The starting design was a 121-residue nanobody, modelled against a bacterial DUF5753 domain-containing protein.

The target's sequence: MVQMVIDGDTLHLRMRGIDQILALRSELSVPLAHIRAVTIRPTEAHSWFHGLRFGTNLPGVVTAGTFLTGDGLVFWDVHDPDKTIALDIEHEFYKRVIVEVEGSPEDAAAQIDAARETVLRRS

The nanobody's starting sequence: QVQLVESGGGLVQAGDSLRLSCAASGLTSSNYIMGWFRQAPGREREFVASINWSTGKAYGTDSVKGRFAISRDNAKNTMYLQMNSLKPEDTAVYYCAAKRYYNAPGQYPYWGQGTQVTVSS

The two are predicted to dock like this:
Amino acid sequence: MVQMVIDGDTLHLRMRGIDQILALRSELSVPLAHIRAVTIRPTEAHSWFHGLRFGTNLPGVVTAGTFLTGDGLVFWDVHDPDKTIALDIEHEFYKRVIVEVEGSPEDAAAQIDAARETVLRRS
Amino acid sequence: QVQLVESGGGLVQAGDSLRLSCAASGLTSSNYIMGWFRQAPGREREFVASINWSTGKAYGTDSVKGRFAISRDNAKNTMYLQMNSLKPEDTAVYYCAAKRYYNAPGQYPYWGQGTQVTVSS
């Protein structure tokens, strides 16, 4: 689970509890202008939770971390797949960020959308 | 097909209040973000406020902070923009717009025709 904080034109995803240890970081920061899409309850979150078809996840072992896919690096922090969003990102180390958010993923997506409207108009 | 119709614009004096309405039809679910945009003559269209249609949680830009409030009535499929302490700088055509969560950032596919708000000094 991450806490979302928007500071000017940057989205900060702050890790909580043991996820800081599992992810080897306390925060991931993404410029709002580099976020190309926001998806609610991405398909990967449910596939991972119900046993991934790729065979790289042990049951109950990996809930946060960095993964290499055919499309690039993915940041993952999911305990409850029903509370997840995915961010598609350009010009960053990660191409996709899949995280469990506080509260509803619908509200998280709406908050990011409103912040992007503000930033995109300025640039 | 989603259709949006604004109403409630007009000519008011600085310091007055005005409430805009956006009647929406063709919404197939509550999975929308609904927003208000405005465009003054010779300027680019700017974001004013948005609301998560499923939860009612609202977001707004700093330029209207504390003066404008967005709300909804799900039973009537209507979004409102309450504009208080109006200033001449608020003079613009106001548009309601809608998007699904999955639409590209910064892109609203559904727009109303707009309603004129004119604030005299």
């Amino acid at each position: 689970m991450v806490q979302m904080v928007i500071d000017g034109d940057t989205l900060h995803l702050r890790m909580r509890g043991i996820d800081q240890i599992l992810a080897l970081r306390s925060e991931l920061s993404v410029p709002l202008a580099h976020i190309r899409a926001v998806t609610i309850r991405p398909t990967e979150a449910h596939s991972w939770f119900h046993g991934l078809r790729f065979g790289t996840n042990l049951p109950g072992v990996v809930t946060a971390g960095t993964f290499l896919t055919g499309d690039g690096l993915v940041f993952w922090d999911v305990h409850d797949p029903d509370k997840t969003i995915a961010l598609d990102i350009e010009h960053e180390f990660y191409k996709r960020v899949i995280v469990e958010v506080e509260g509803s993923p619908e509200d998280a997506a709406a908050q990011i959308d409103a912040a992007r409207e503000t930033v995109l108009r300025r640039s | 097909q989603v259709q949006l119709v604004e109403s409630g614009g007009g000519l008011v004096q600085a310091g007055d209040s005005l409430r805009l309405s956006c009647a929406a039809s063709g919404l197939t679910s509550s999975n929308y973000i609904m927003g208000w945009f405005r465009q003054a003559p010779g300027r680019e269209r700017e974001f004013v406020a948005s609301i998560n249609w499923s939860t009612g949680k609202a977001y707004g830009t700093d330029s209207v902070k504390g003066r404008f409030a967005i709300s909804r009535d799900n039973a009537k499929n209507t979004m409102y923009l309450q504009m208080n302490s109006l200033k001449p700088e608020d003079t613009a055509v106001y548009y309601c717009a809608a998007k699904r969560y999955y639409n590209a950032p910064g892109q609203y596919p559904y727009w109303g025709q707009g309603t004129q708000v004119t604030v005299s000094s």

The nanobody, numbered sequentially here, lay along a target helix. Its CDR2 gathered around the target's D107, its I33 and Y59 covered the target's A110, and its framework F37 and F47 met the target's E117. From CDR3, K99 and Y108 engaged the target's D113, while Y101 and P105 reached a neighbouring strand. All structures were computed, and each effect came from comparing modelled interfaces rather than from measurement.

The first trial combined K57→A in CDR2 with R100→T in CDR3. By the model's reckoning, this was a weaker binder than the incumbent, the best design so far. K57 had rested against the target's D107, while R100 had no consistent partner. The variant could not be placed reliably, and neither mutation could be blamed alone.

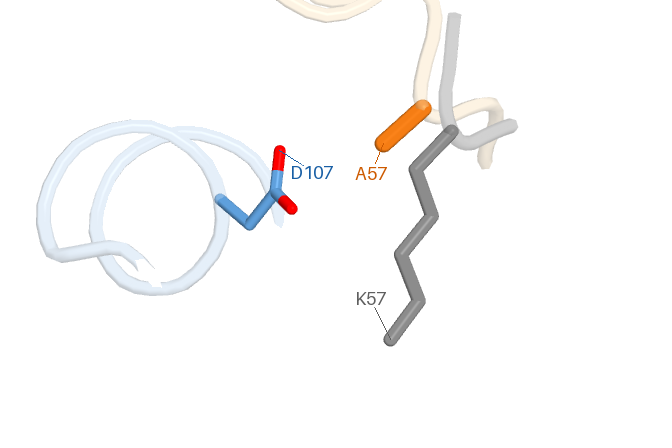
K57→A beside target D107, with the old side chain gray, the new one orange and target residues blue. Dashes in these pictures mark polar contacts in a single prediction; a bond that most other predictions lack is treated as absent in the text.

Given Y101→L in CDR3, predicted binding rose. Leucine kept tyrosine's contacts with the target's I40 and E106 and added A110, although the binder's P105 lost its packing on target R116. A wholly nonpolar side chain probably suited this spot between strand and helix. L101 was carried forward.

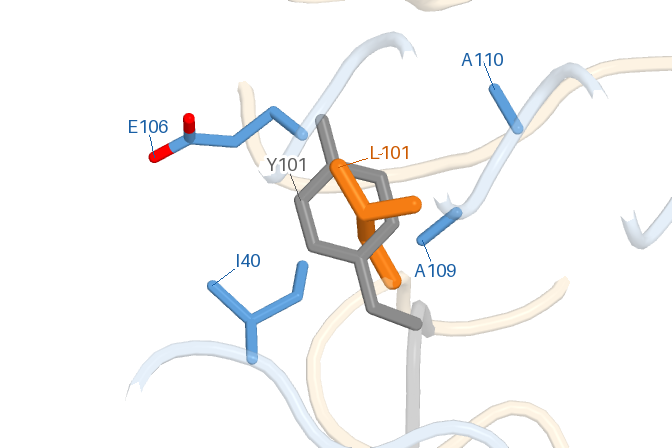
Y101→L with target I40, E106, A109 and A110.

When I33→V in CDR1 was introduced with K57→M, what we saw was much looser modelled binding. I33 had lain against the target's A110 and D113, and K57 against D107. No dependable pose emerged, so this trial could not separate the shorter side chain from the missing charge.

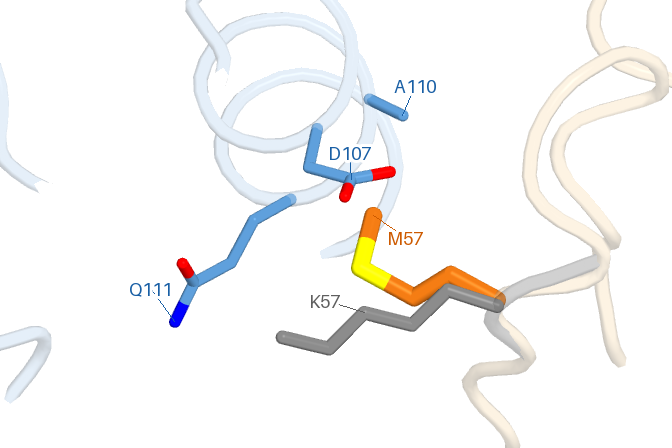
K57→M near target D107, A110 and Q111, with the variant laid onto the earlier design's pose.

As for Y102→R with P105→D, both in CDR3, predicted binding improved. Y102 had only grazed the target strand, whereas arginine packed on I40 and made a backbone hydrogen bond to T39, despite the like charge of target R41 nearby. D105, like the proline, only brushed the target's R36 and A37. The binder's L101 also gained a backbone-to-backbone hydrogen bond with target I40, suggesting a better-seated loop. Both mutations were kept, sharing the credit.

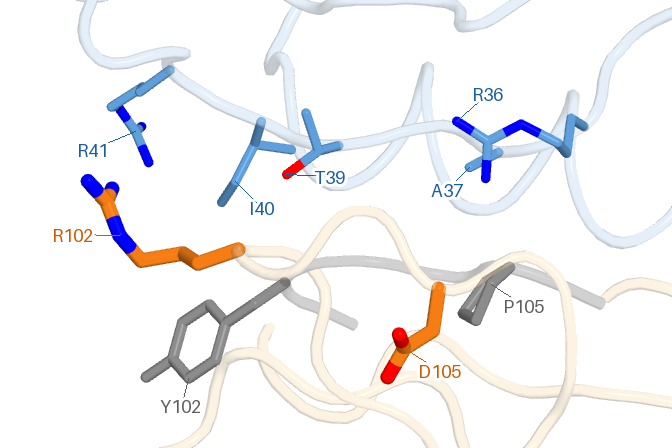
Y102→R and P105→D with target R36, A37, T39, I40 and R41.

The I33→T variant's engagement with the target likely faded sharply. Isoleucine had covered the target's A110 and D113, and with threonine the model found no convincing placement. A smaller, more polar side chain was probably a poor cover for the alanine's methyl group.

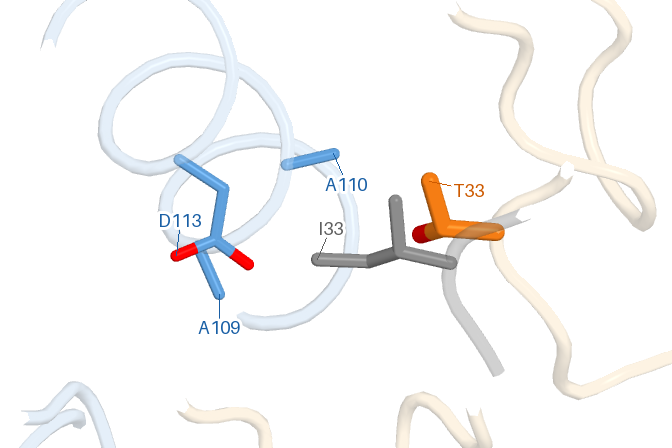
I33→T with target A109, A110 and D113.

With K57→M alone, affinity was estimated to be far below the incumbent's. The lysine had leaned on the target's D107, and its replacement left the pose uncertain. Methionine offers similar length without charge, so attraction to the aspartate may have mattered, which would also fit both earlier trials that removed this lysine.

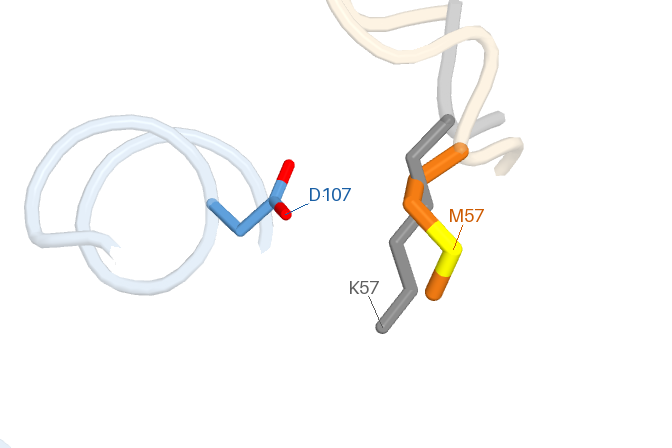
K57→M beside target D107.

The model judged L101→F a stronger binder than the incumbent. Phenylalanine retained the backbone pairing with target I40 and the packing on I40 and E106, and extended onto A109 and A110. A backbone bond to target T39 disappeared, as did some packing by the binder's N52, T55 and K99. The ring apparently filled this largely nonpolar patch better than leucine, without the hydroxyl of the original tyrosine. This variant became the incumbent.

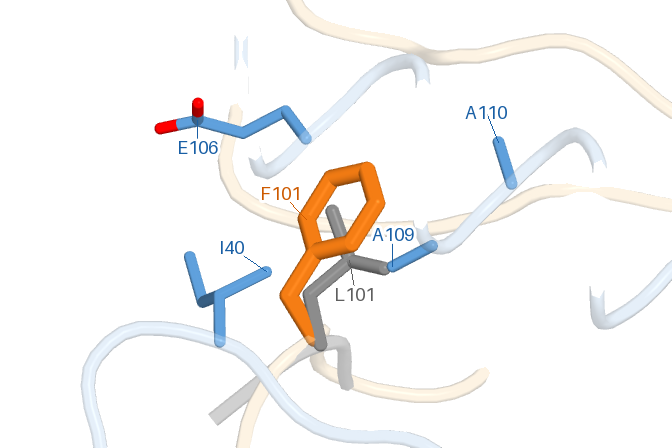
L101→F with target I40, E106, A109 and A110.

Given N103→Y in CDR3, computed binding dropped steeply. Asparagine had only skimmed the target's T39, and tyrosine found no lasting partner. Meanwhile the binder's F101 and R102 lost their hydrogen bonds to the backbone of target I40 and R41. The substitution may have reshaped the loop.

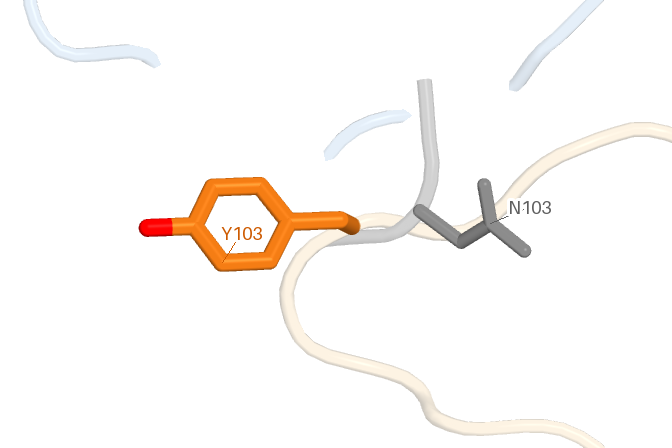
N103→Y, with no target residue close enough to be drawn.

Introducing Y59→W in CDR2 gave much looser predicted binding. Tryptophan still covered the target's A110, Q111 and A114, and it packed on D107, but tyrosine's hydrogen bond to the D107 backbone was gone. So was the pairing of binder F101 with target I40. Extra ring surface seemed a poor exchange for a well-placed hydroxyl.

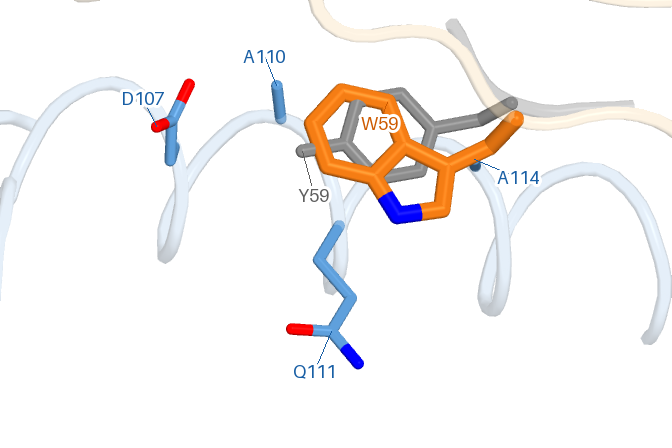
Y59→W with target D107, A110, Q111 and A114.

With N52→A in CDR2, modelled binding suffered. Asparagine had hydrogen-bonded to the target's D107, which alanine's methyl group could not do. The binder's T55 and K57 gained packing on that aspartate, but apparently did not compensate, and F101 again lost its backbone bond.

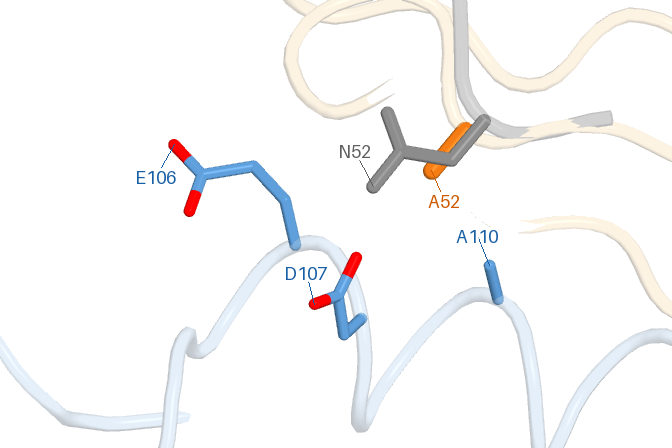
N52→A with target E106, D107 and A110.

The engagement of the CDR3 variant G106→I likely weakened a great deal. Glycine had bonded through its backbone to the target's R116. Isoleucine instead packed on target R36 and R116, and the binder's F101 and R102 lost their bonds to the target backbone. The loop may have needed glycine's small size or conformational freedom.

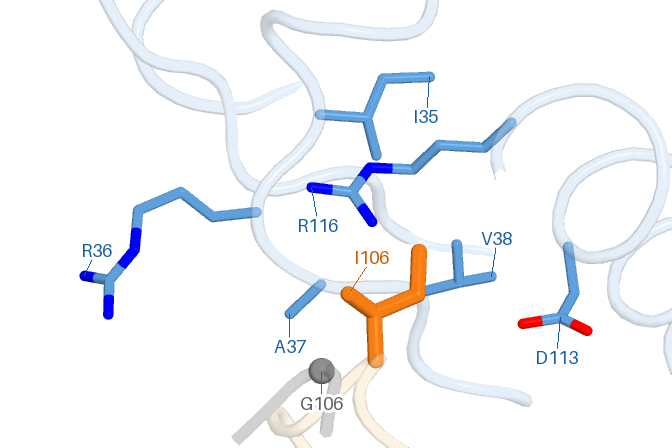
G106→I with target I35, R36, A37, V38, D113 and R116.

For D105→N, estimated affinity was far lower than the incumbent's. Both side chains merely brushed the target's R36 and A37, so direct contacts did not explain the gap. Yet the binder's F101 and R102 lost the same two hydrogen bonds. Perhaps the negative charge helped hold the loop near the target's arginines.

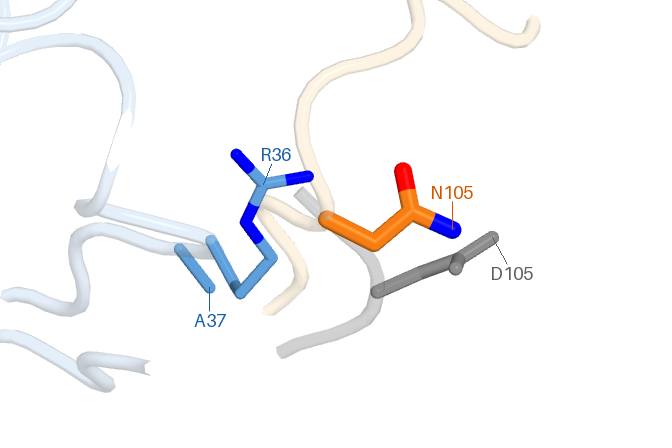
D105→N with target R36 and A37.

By the model's account, R102→L made a much weaker binder. In the incumbent, arginine hydrogen-bonded to the backbone of target R41. Leucine, with no side-chain donor, made only glancing contact with target T39 and I40, and the adjacent binder F101 lost its backbone pairing.

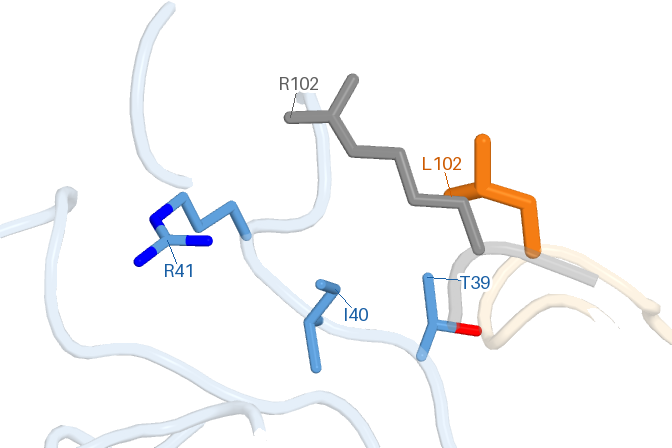
R102→L with target T39, I40 and R41.

Given R102→Y, which restored the starting residue, predicted binding fell, though less than with leucine. Tyrosine also just grazed the target's T39 and I40. The binder's G106 gained a backbone bond with target R36, but the bonds to R41 and I40 were lost. Together, these two trials suggested that arginine's long reach and hydrogen-bond donors were useful here.

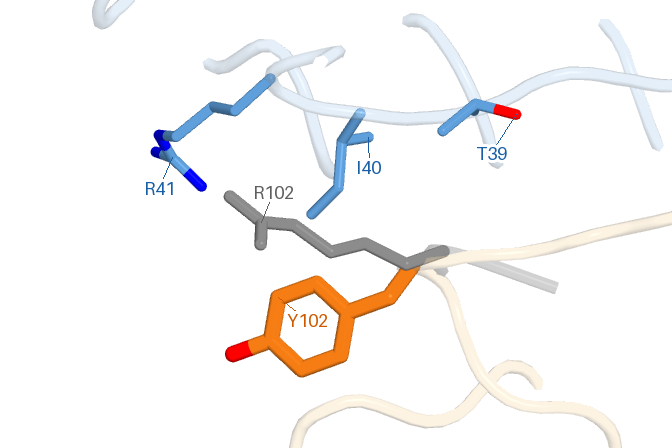
R102→Y with target T39, I40 and R41.

When R102→L was paired with A104→Y, the model showed far looser binding. The new tyrosine packed on the target's A37, V38 and D113, but alanine's backbone bond to target R36 vanished, along with the bonds to R41 and I40. R102→L had been costly by itself, so we could say only that Y104 did not rescue it.

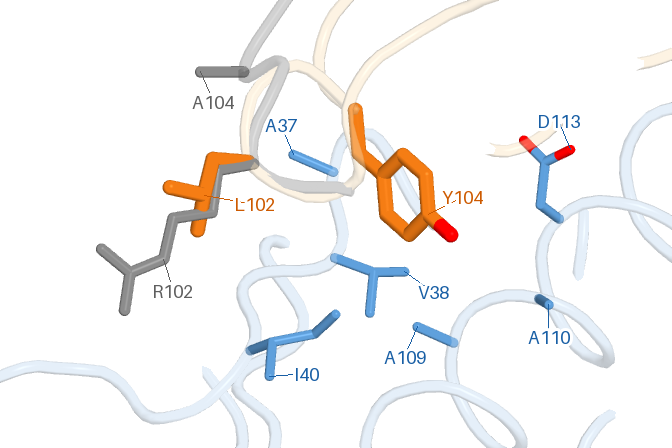
A104→Y and R102→L near target A37, V38, I40, A109, A110 and D113, with the old binder laid onto the new pose.

In the case of Y59→R, computed binding suffered badly. Tyrosine had bonded to the target's D107 backbone while lying across A110, Q111 and A114, and the arginine variant had no reliable pose. A flexible, charged chain probably could not replace a ring and hydroxyl on this alanine-rich surface.

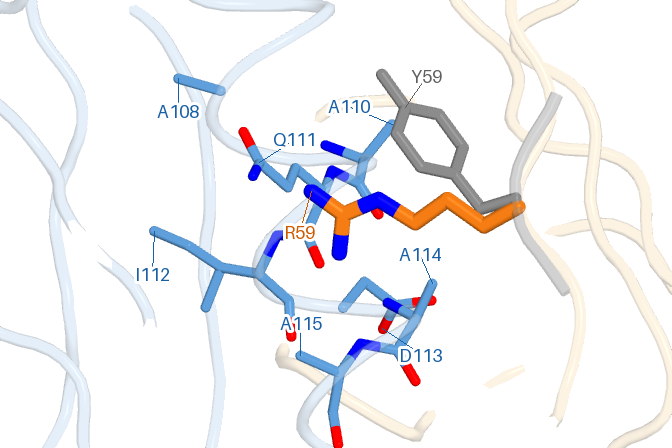
Y59→R near target A110, Q111, A114 and their neighbours, with the variant laid onto the earlier design's pose.

With Y59→M and the CDR3 mutation Y108→F together, engagement likely faded severely. Two hydroxyls were removed: that of Y59, bonded to the target's D107 backbone, and that of Y108, bonded to target D113. The model could not settle on a placement, and the two effects remained entangled.

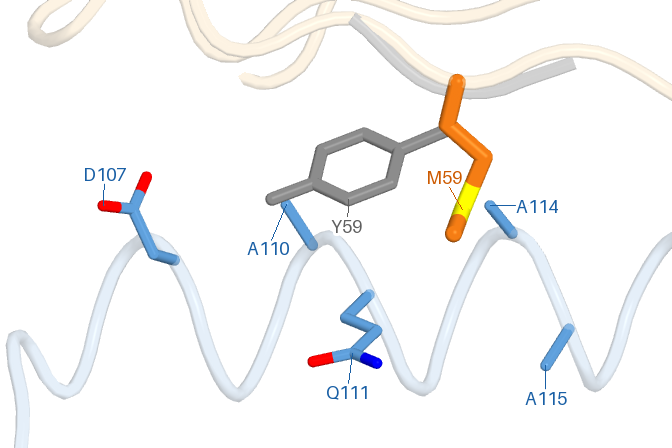
Y59→M near target D107, A110, Q111, A114 and A115, with the variant laid onto the earlier design's pose.

The best design overall therefore came from the seventh trial, and carried Y101→F, Y102→R and P105→D. It was predicted to bind far better than the start, with moderate confidence in the modelled interface.

Its sequence: QVQLVESGGGLVQAGDSLRLSCAASGLTSSNYIMGWFRQAPGREREFVASINWSTGKAYGTDSVKGRFAISRDNAKNTMYLQMNSLKPEDTAVYYCAAKRFRNADGQYPYWGQGTQVTVSS

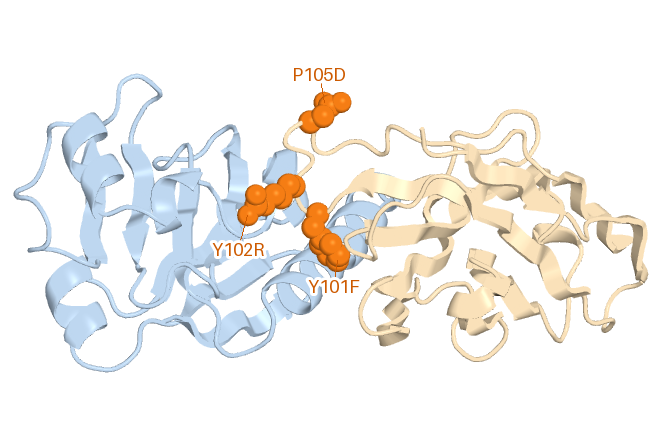
The final complex, with the target pale blue, the binder pale orange and side chains that differ from the start as orange spheres.

So what did this target want? Along its helix, the predictions favored hydrogen-bond donors around D107, supplied by binder N52, T55 and Y59, with a lysine retained at 57. They favored covering target A110 with the binder's I33 and the ring of Y59. Binder K99 and Y108 met target D113, and framework E46 formed a salt bridge with target R121, though none of these was tested alone.

Between helix and strand, the predictions favored a large nonpolar residue at binder position 101, with phenylalanine the best tried. Along the strand, they favored arginine at 102, aspartate at 105 and glycine at 106, in a loop able to hydrogen-bond with the target's I40 and R41 backbone. The changes to avoid were bulk at binder positions 103 and 106, a small polar residue at 33, loss of charge at 57 or 105, and giving up hydrogen bonds at 52, 59 or 102, even for added packing.